Side chains at the interface between an antibody Fv and a PadR family regulator

The target is a PadR family transcriptional regulator from Micrococcales, or possibly one domain of it. Its site combines helices bearing aromatic and acidic side chains with neighboring loops and a strand.

Target sequence: MSRIQAQQDAQLTRAVLPLLTLTLLADEESYGYQLIERLADLGLEVTTGLMYPLLSRLERDGMVSTRMVPSTSGPPRKYFALTEDGHTTRASVRQQWQIVATAVDLATEKENTPHA

Starting Fv: VH: EVQLLESGGGLVQPGGSLRLSCAASGFTLIDFLMSWVRQAPGKGLEWVSSIEPELGMTYYADSVKGRFTISRDNSKNTLYLQMNSLRAEDTAVYYCARRPFLSKDPENRDAVWGQGTTVTVSS VL: QAVLTQPASLSASPGASASLTCTLRSGFRVRTRSIYWYQQKPGSPPQYLLRYVSDSIKQQGSGVPSRFSGSKDASANAGILLISGLQSEDEADYYCMITHDSRYVFGGGTKLTVL

Backbone model:
Amino acid sequence: MSRIQAQQDAQLTRAVLPLLTLTLLADEESYGYQLIERLADLGLEVTTGLMYPLLSRLERDGMVSTRMVPSTSGPPRKYFALTEDGHTTRASVRQQWQIVATAVDLATEKENTPHA
Amino acid sequence: EVQLLESGGGLVQPGGSLRLSCAASGFTLIDFLMSWVRQAPGKGLEWVSSIEPELGMTYYADSVKGRFTISRDNSKNTLYLQMNSLRAEDTAVYYCARRPFLSKDPENRDAVWGQGTTVTVSS
Amino acid sequence: QAVLTQPASLSASPGASASLTCTLRSGFRVRTRSIYWYQQKPGSPPQYLLRYVSDSIKQQGSGVPSRFSGSKDASANAGILLISGLQSEDEADYYCMITHDSRYVFGGGTKLTVL
Repeated sequence: MSRIQAQQDAQLTRAVLPLLTLTLLADEESYGYQLIERLADLGLEVTTGLMYPLLSRLERDGMVSTRMVPSTSGPPRKYFALTEDGHTTRASVRQQWQIVATAVDLATEKENTPHA
Repeated sequence: EVQLLESGGGLVQPGGSLRLSCAASGFTLIDFLMSWVRQAPGKGLEWVSSIEPELGMTYYADSVKGRFTISRDNSKNTLYLQMNSLRAEDTAVYYCARRPFLSKDPENRDAVWGQGTTVTVSS
Repeated sequence: QAVLTQPASLSASPGASASLTCTLRSGFRVRTRSIYWYQQKPGSPPQYLLRYVSDSIKQQGSGVPSRFSGSKDASANAGILLISGLQSEDEADYYCMITHDSRYVFGGGTKLTVL
């Protein structure tokens, strides 16, 4: 059923989105909608309703800092950049994600292993 | 069905004003990045303006900044383009367009364009 | 310097394949970008064909035949629209687009003639 798939997709998205966001910001600072576009280029569909609350939490928790940048095409944009705490957190979460990703890979390969 | 229907085009003298409308059906307009794109006779596509989903941040091409204003009325599910201080080079078919891919609804990820409305700026 | 450059015209025979290029200006890298493709027939609005990032990250527009496909040539910094099995109805203008800073950036368009 599409409801079950959408719920599971949302849970997976919520689980990885903080790590992906911190990782993209470690590469280059960005404004909020630009992060949504950068995630789309990784194949991850993320709405403003999911991204902006996350960015607010990351700012509140000291993981990102913000500054207003003038724009020639519209009003000033709020850019996000990692803080030192943000970099530290990203490294830790990336390591934990690698443990999970490896476990999934190993479990999947065992299920396909022929009996000897 | 997902549809966009533009209206409000016409003949106007230089310095005049027009307001274009784009009625959206089959989807909720606030959920999508919406844009106006124009095409002068015999020319290519030119982006004019966009409005972001939800928060509604707006963006304008340099050629129209200060003269055109994009807006929306979420209760009417309608996008607008207010065009002031019109010039001959603004003569074009104006299309309303919905961004592909970035959607709250997985079934509504296609780009959608309206049929266009013609603006002619001439003395 | 235009951000996206497309050849003005291209001709190909029915049944053949056409390869339409969309070259990004220096400072933009095609490898990491979604390239959107649109078809426009005379007197009609543009129609969405597809989005291509990679073979694993792509999307075909609803109702668009599978003979339309995307690819990239990283050494040329270009997106490519491939149309195989050309039909007379494929004669049209073709535009590429990227998003940058929340703006749509269009190429100049390629007029494809099927002779």

H: and L: mark the binder's heavy and light chains, unprefixed residues belong to the target, and numbering runs sequentially along each chain. All structures here are modelled, and each swap's effect is inferred from the computed interface, not measured.

Variant 1. What does H:p.Pro53Gln do in CDR-H2?

Prediction: It makes a poorer predicted binder. H:Pro53 rests against Tyr33 in the starting design, while the glutamine variant cannot be placed reliably. A longer, polar side chain may fit badly beside that ring.

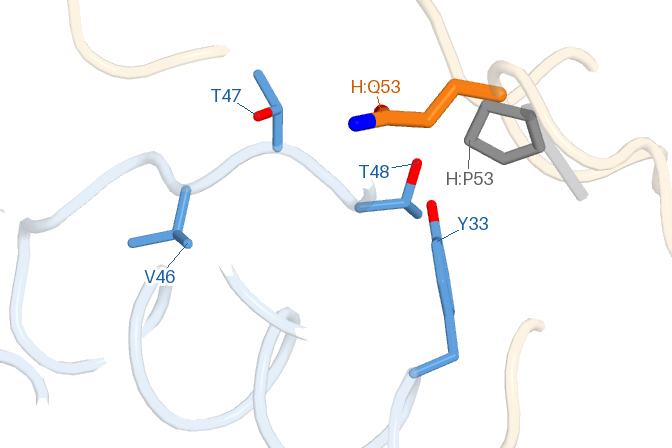
H:p.Pro53Gln near Tyr33 and Thr48, with the old side chain gray, the new one orange and target residues blue. Throughout, dashed lines are the polar contacts of just the one model drawn; the description keeps to bonds found in a majority of the models.

Variant 2. How does L:p.Ser102Asp in CDR-L3 compare with the start?

Prediction: This is also a poorer predicted binder. The serine hydrogen bonds to Tyr31 through both backbone and side chain. Aspartate yields no dependable pose, perhaps because its charge or size disturbs those bonds.

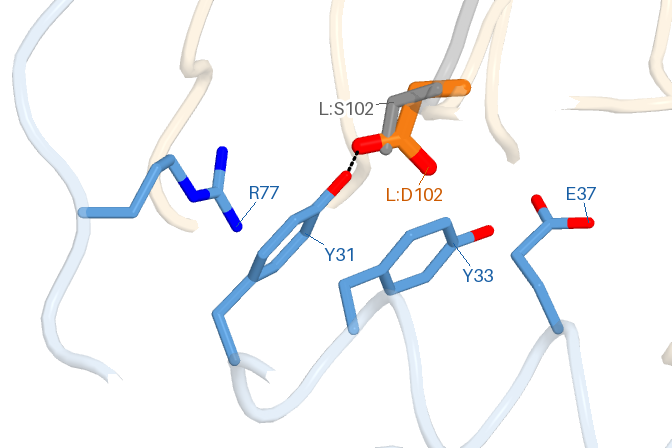
L:p.Ser102Asp with Tyr31, Tyr33, Glu37 and Arg77.

Variant 3. What follows from H:p.Thr58Phe in CDR-H2?

Prediction: Predicted binding is about the same, so the start remains the best design so far. Threonine only grazes the loop from Ser73 to Pro75, whereas phenylalanine lies against Gly74 and Pro75. The added contact brings no evident benefit.

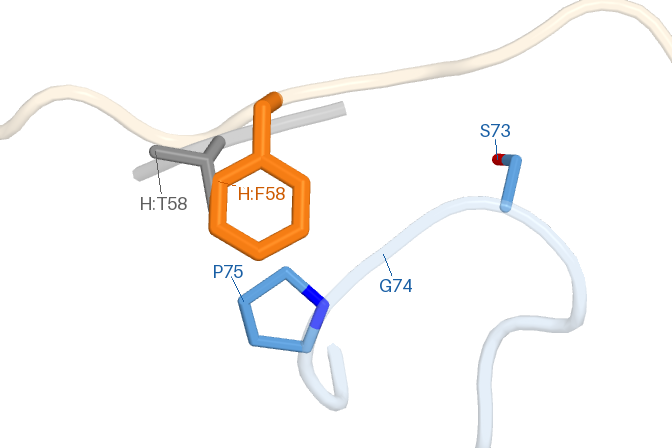
H:p.Thr58Phe beside Ser73, Gly74 and Pro75.

Variant 4. How does the Fv fare with H:p.Leu102Tyr in CDR-H3?

Prediction: It becomes a far better predicted binder, and the swap is kept. Leucine sat against Ile36 and Ala40. In a shifted pose, tyrosine lies on Gly43 and Glu45, and its backbone hydrogen bonds to Glu45 and the backbone of Gln7.

H:Asp31 and H:Phe32 now reach Ile4, H:Arg99 replaces H:Arg109 in a salt bridge with Glu45, and H:Lys104 leaves Thr47. The broad ring may favor a seating that engages the target's N-terminal segment.

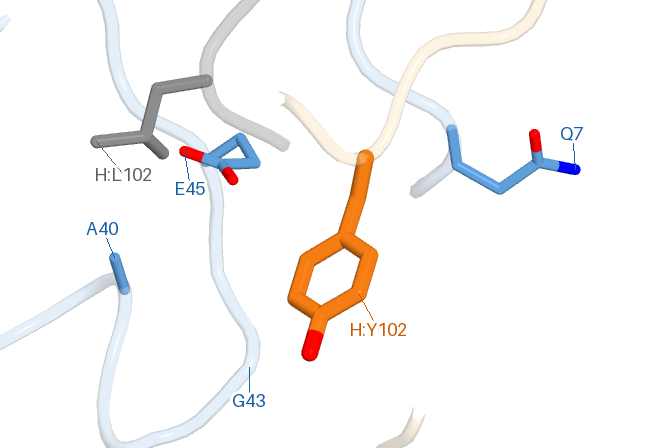
H:p.Leu102Tyr with Gln7, Ala40, Gly43 and Glu45, the old binder laid onto the new pose.

Variant 5. On this background, what is the effect of L:p.Ser102Tyr?

Prediction: A far poorer predicted binder results. Serine was still bonded to Tyr31, and no trustworthy arrangement emerges with tyrosine. Since aspartate also lost ground, this position seems to prefer something small and neutral.

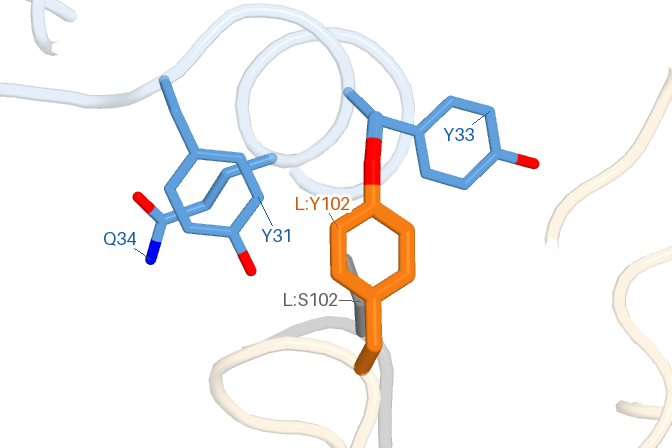
L:p.Ser102Tyr near Tyr31, Tyr33 and Gln34.

Variant 6. What happens when H:p.Glu52Tyr, H:p.Thr58Ala and H:p.Arg109Gln come together?

Prediction: The combination is a far poorer predicted binder. Previously, H:Glu52 touched Tyr33 and hydrogen bonded to Tyr52, the H:Thr58 backbone bonded to Arg77, and H:Arg109 brushed Gln7. Replacing the well-connected glutamate is a plausible cause, but the new pose is uncertain and no swap is isolated.

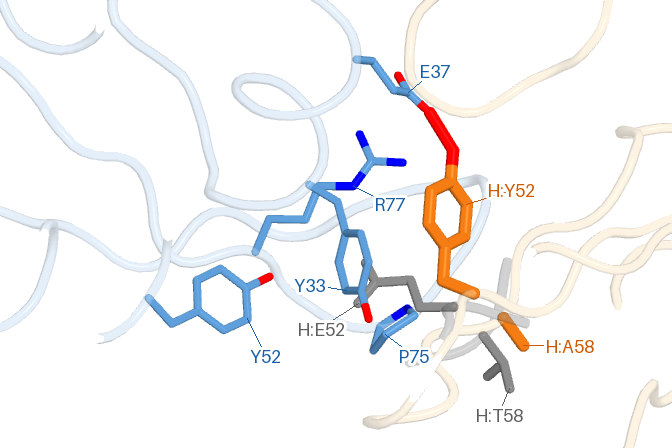
H:p.Glu52Tyr and H:p.Thr58Ala with Tyr33, Tyr52 and Arg77.

Variant 7. Where do H:p.Met57Asn, H:p.Asn108Tyr and L:p.Thr32Arg leave the design?

Prediction: It is a better predicted binder, and all three carry forward. In CDR-L1, a threonine that scarcely reached Asp41 becomes an arginine paired with Asp27, though close to the like charge of Arg38. H:Asn57 keeps methionine's contact with Arg77 but gives up Pro75, and H:Tyr108 touches Ile4 as asparagine did.

Elsewhere, H:Glu52 gains a bond to Tyr31 and H:Thr58 one to Ser73, while some packing is lost, including H:Leu55 on Tyr52. The new salt bridge is an attractive explanation, but the credit belongs to the set.

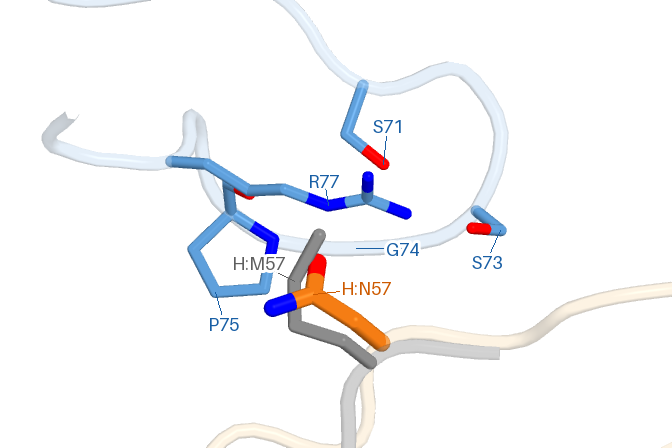
H:p.Met57Asn with Ser71, Pro75 and Arg77, the old binder laid onto the new pose.

Variant 8. Does H:p.Pro53Thr alter the picture?

Prediction: The variant is a comparable predicted binder, and proline stays. Threonine loses proline's contact with Tyr33 and finds no lasting partner. Neighbors may compensate: the H:Leu33 backbone bonds to Tyr33, and H:Tyr59 meets Tyr31 as H:Glu52 leaves it. Proline thus looks replaceable here, although the longer glutamine fared worse in the starting design.

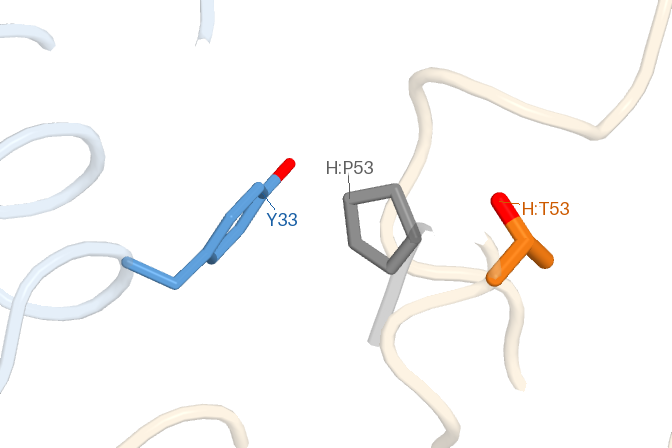
H:p.Pro53Thr beside Tyr33.

Variant 9. What comes of combining H:p.Leu33Phe, H:p.Phe101Asn and H:p.Tyr102Phe?

Prediction: They give a poorer predicted binder. H:Phe33 touches Tyr33 as leucine did. H:Asn101 loses the former ring's packing against Ile4 and Glu45. H:Phe102 stays on Glu45 but lacks tyrosine's backbone bonds and its contact with Gln7. A looser CDR-H3 could account for the decline, though the swaps cannot be separated here.

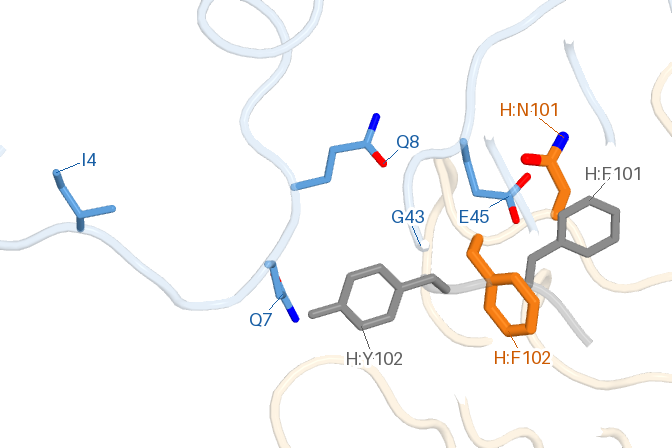
H:p.Tyr102Phe and H:p.Phe101Asn with Ile4, Gln7 and Glu45.

Variant 10. What does H:p.Leu33Phe in CDR-H1 do alone?

Prediction: Against the best design so far, it is a far poorer predicted binder. Either residue contacts Tyr33, but with phenylalanine the pose moves. H:Glu52 trades Tyr31 for Tyr52, and H:Asn57 leaves Arg77. The larger ring may force a less favorable seating. The contacts do not explain why the penalty was milder in variant 9, a reminder that effects need not add up.

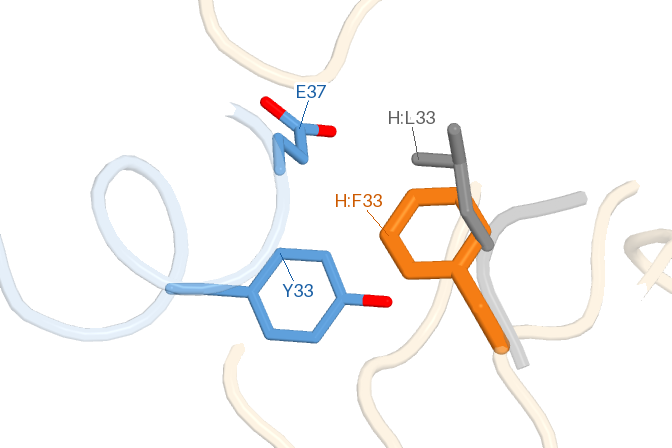
H:p.Leu33Phe near Tyr33 and Glu37.

Variant 11. How do H:p.Leu33Pro, H:p.Tyr102Phe and H:p.Lys104Gly perform together?

Prediction: The result is a far poorer predicted binder. H:Leu33 had rested on Tyr33, while H:Tyr102 and H:Lys104 paired their backbones with those of Gln7 and Gln5. The variant has no reliable pose. Proline restricts a backbone and glycine loosens one, so altered loop shapes are possible, but no single swap can be blamed.

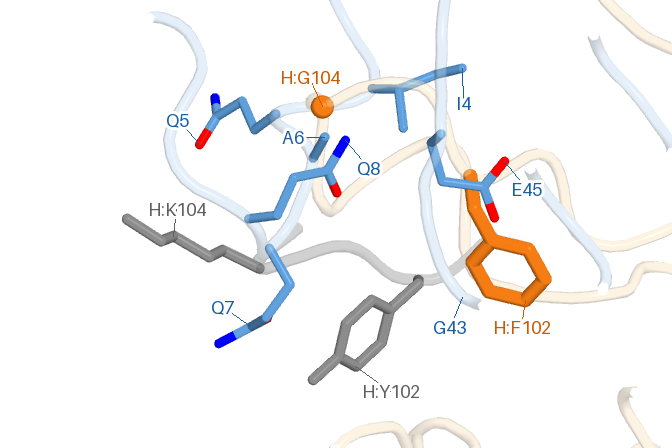
H:p.Tyr102Phe and H:p.Lys104Gly with Gln5, Gln7 and Glu45, the variant laid onto the earlier pose.

Variant 12. What is expected of L:p.Arg33Glu in CDR-L1?

Prediction: This swap makes a far poorer predicted binder. Arginine formed a salt bridge with Asp41, and with glutamate the complex is no longer well defined. Turning attraction into repulsion is the likely reason.

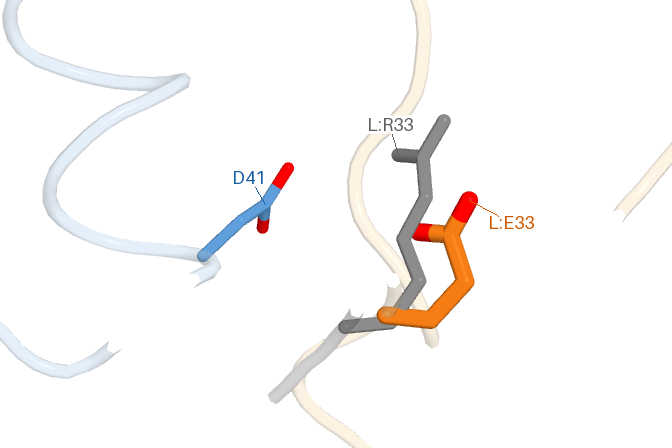
L:p.Arg33Glu beside Asp41, the variant laid onto the earlier pose.

Variant 13. How does the design respond to H:p.Phe32Tyr, H:p.Asp105Ser and L:p.Arg51Tyr?

Prediction: It becomes a poorer predicted binder. The framework residue L:Arg51 paired with Glu45 and bonded to the Ala40 backbone, whereas tyrosine merely skims Gly43. H:Tyr32 loses phenylalanine's contact with Ile4, and H:Ser105 loses aspartate's faint one with Gln5. Removing a positive charge beside Glu45 may matter, though that swap is not tested alone.

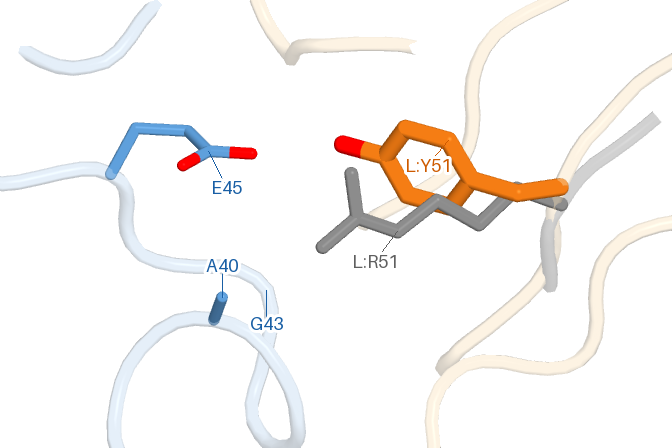
L:p.Arg51Tyr with Ala40, Gly43 and Glu45.

Variant 14. What does H:p.Pro100Asn do in CDR-H3?

Prediction: It gives a better predicted binder and is kept. Both residues only brush Glu45, so direct contact does not explain the gain. H:Asp105 acquires a hydrogen bond to the Gln5 backbone, suggesting that the loop settles differently without proline.

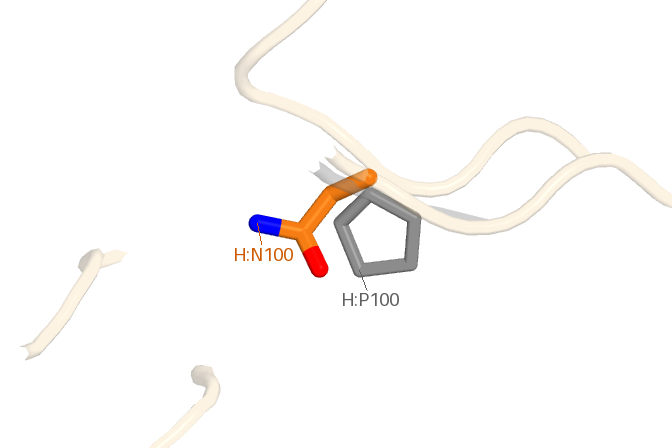
H:p.Pro100Asn, with no target residue close enough to be drawn.

Variant 14 is the best overall and a far better predicted binder than the start, with a confidently modelled interface. It carries H:p.Met57Asn, H:p.Pro100Asn, H:p.Leu102Tyr, H:p.Asn108Tyr and L:p.Thr32Arg.

Final Fv: VH: EVQLLESGGGLVQPGGSLRLSCAASGFTLIDFLMSWVRQAPGKGLEWVSSIEPELGNTYYADSVKGRFTISRDNSKNTLYLQMNSLRAEDTAVYYCARRNFYSKDPEYRDAVWGQGTTVTVSS VL: QAVLTQPASLSASPGASASLTCTLRSGFRVRRRSIYWYQQKPGSPPQYLLRYVSDSIKQQGSGVPSRFSGSKDASANAGILLISGLQSEDEADYYCMITHDSRYVFGGGTKLTVL

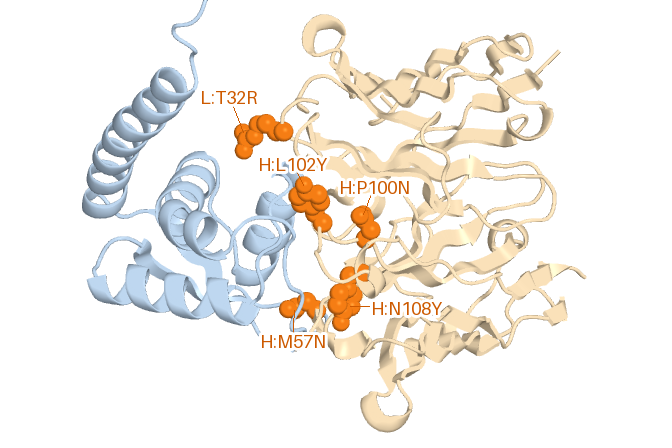
The final complex, target pale blue and binder pale orange, with side chains that differ from the start as orange spheres.

For this target, the predictions favor a CDR-H3 that lies along Ile4 to Gln7 and against Glu45. Aromatic H:Tyr102 has the clearest support, and asparagine is preferred to proline in H:Asn100's place. The rings of H:Phe32, H:Phe101 and H:Tyr108 gather around Ile4, though none is tested alone. Positive side chains suit the acidic patch: L:Arg33 meets Asp41, L:Arg32 meets Asp27, L:Arg51 meets Glu45, and H:Arg99 meets Glu37 and Glu45.

Around Tyr31 and Tyr33, the predictions favor a moderately sized aliphatic H:Leu33, a small polar L:Ser102 and, less certainly, a hydrogen-bonding H:Glu52. They argue against enlarging H:Leu33 or L:Ser102, placing an acid opposite Asp41, or combining swaps that strip CDR-H3 of its packing and backbone bonds.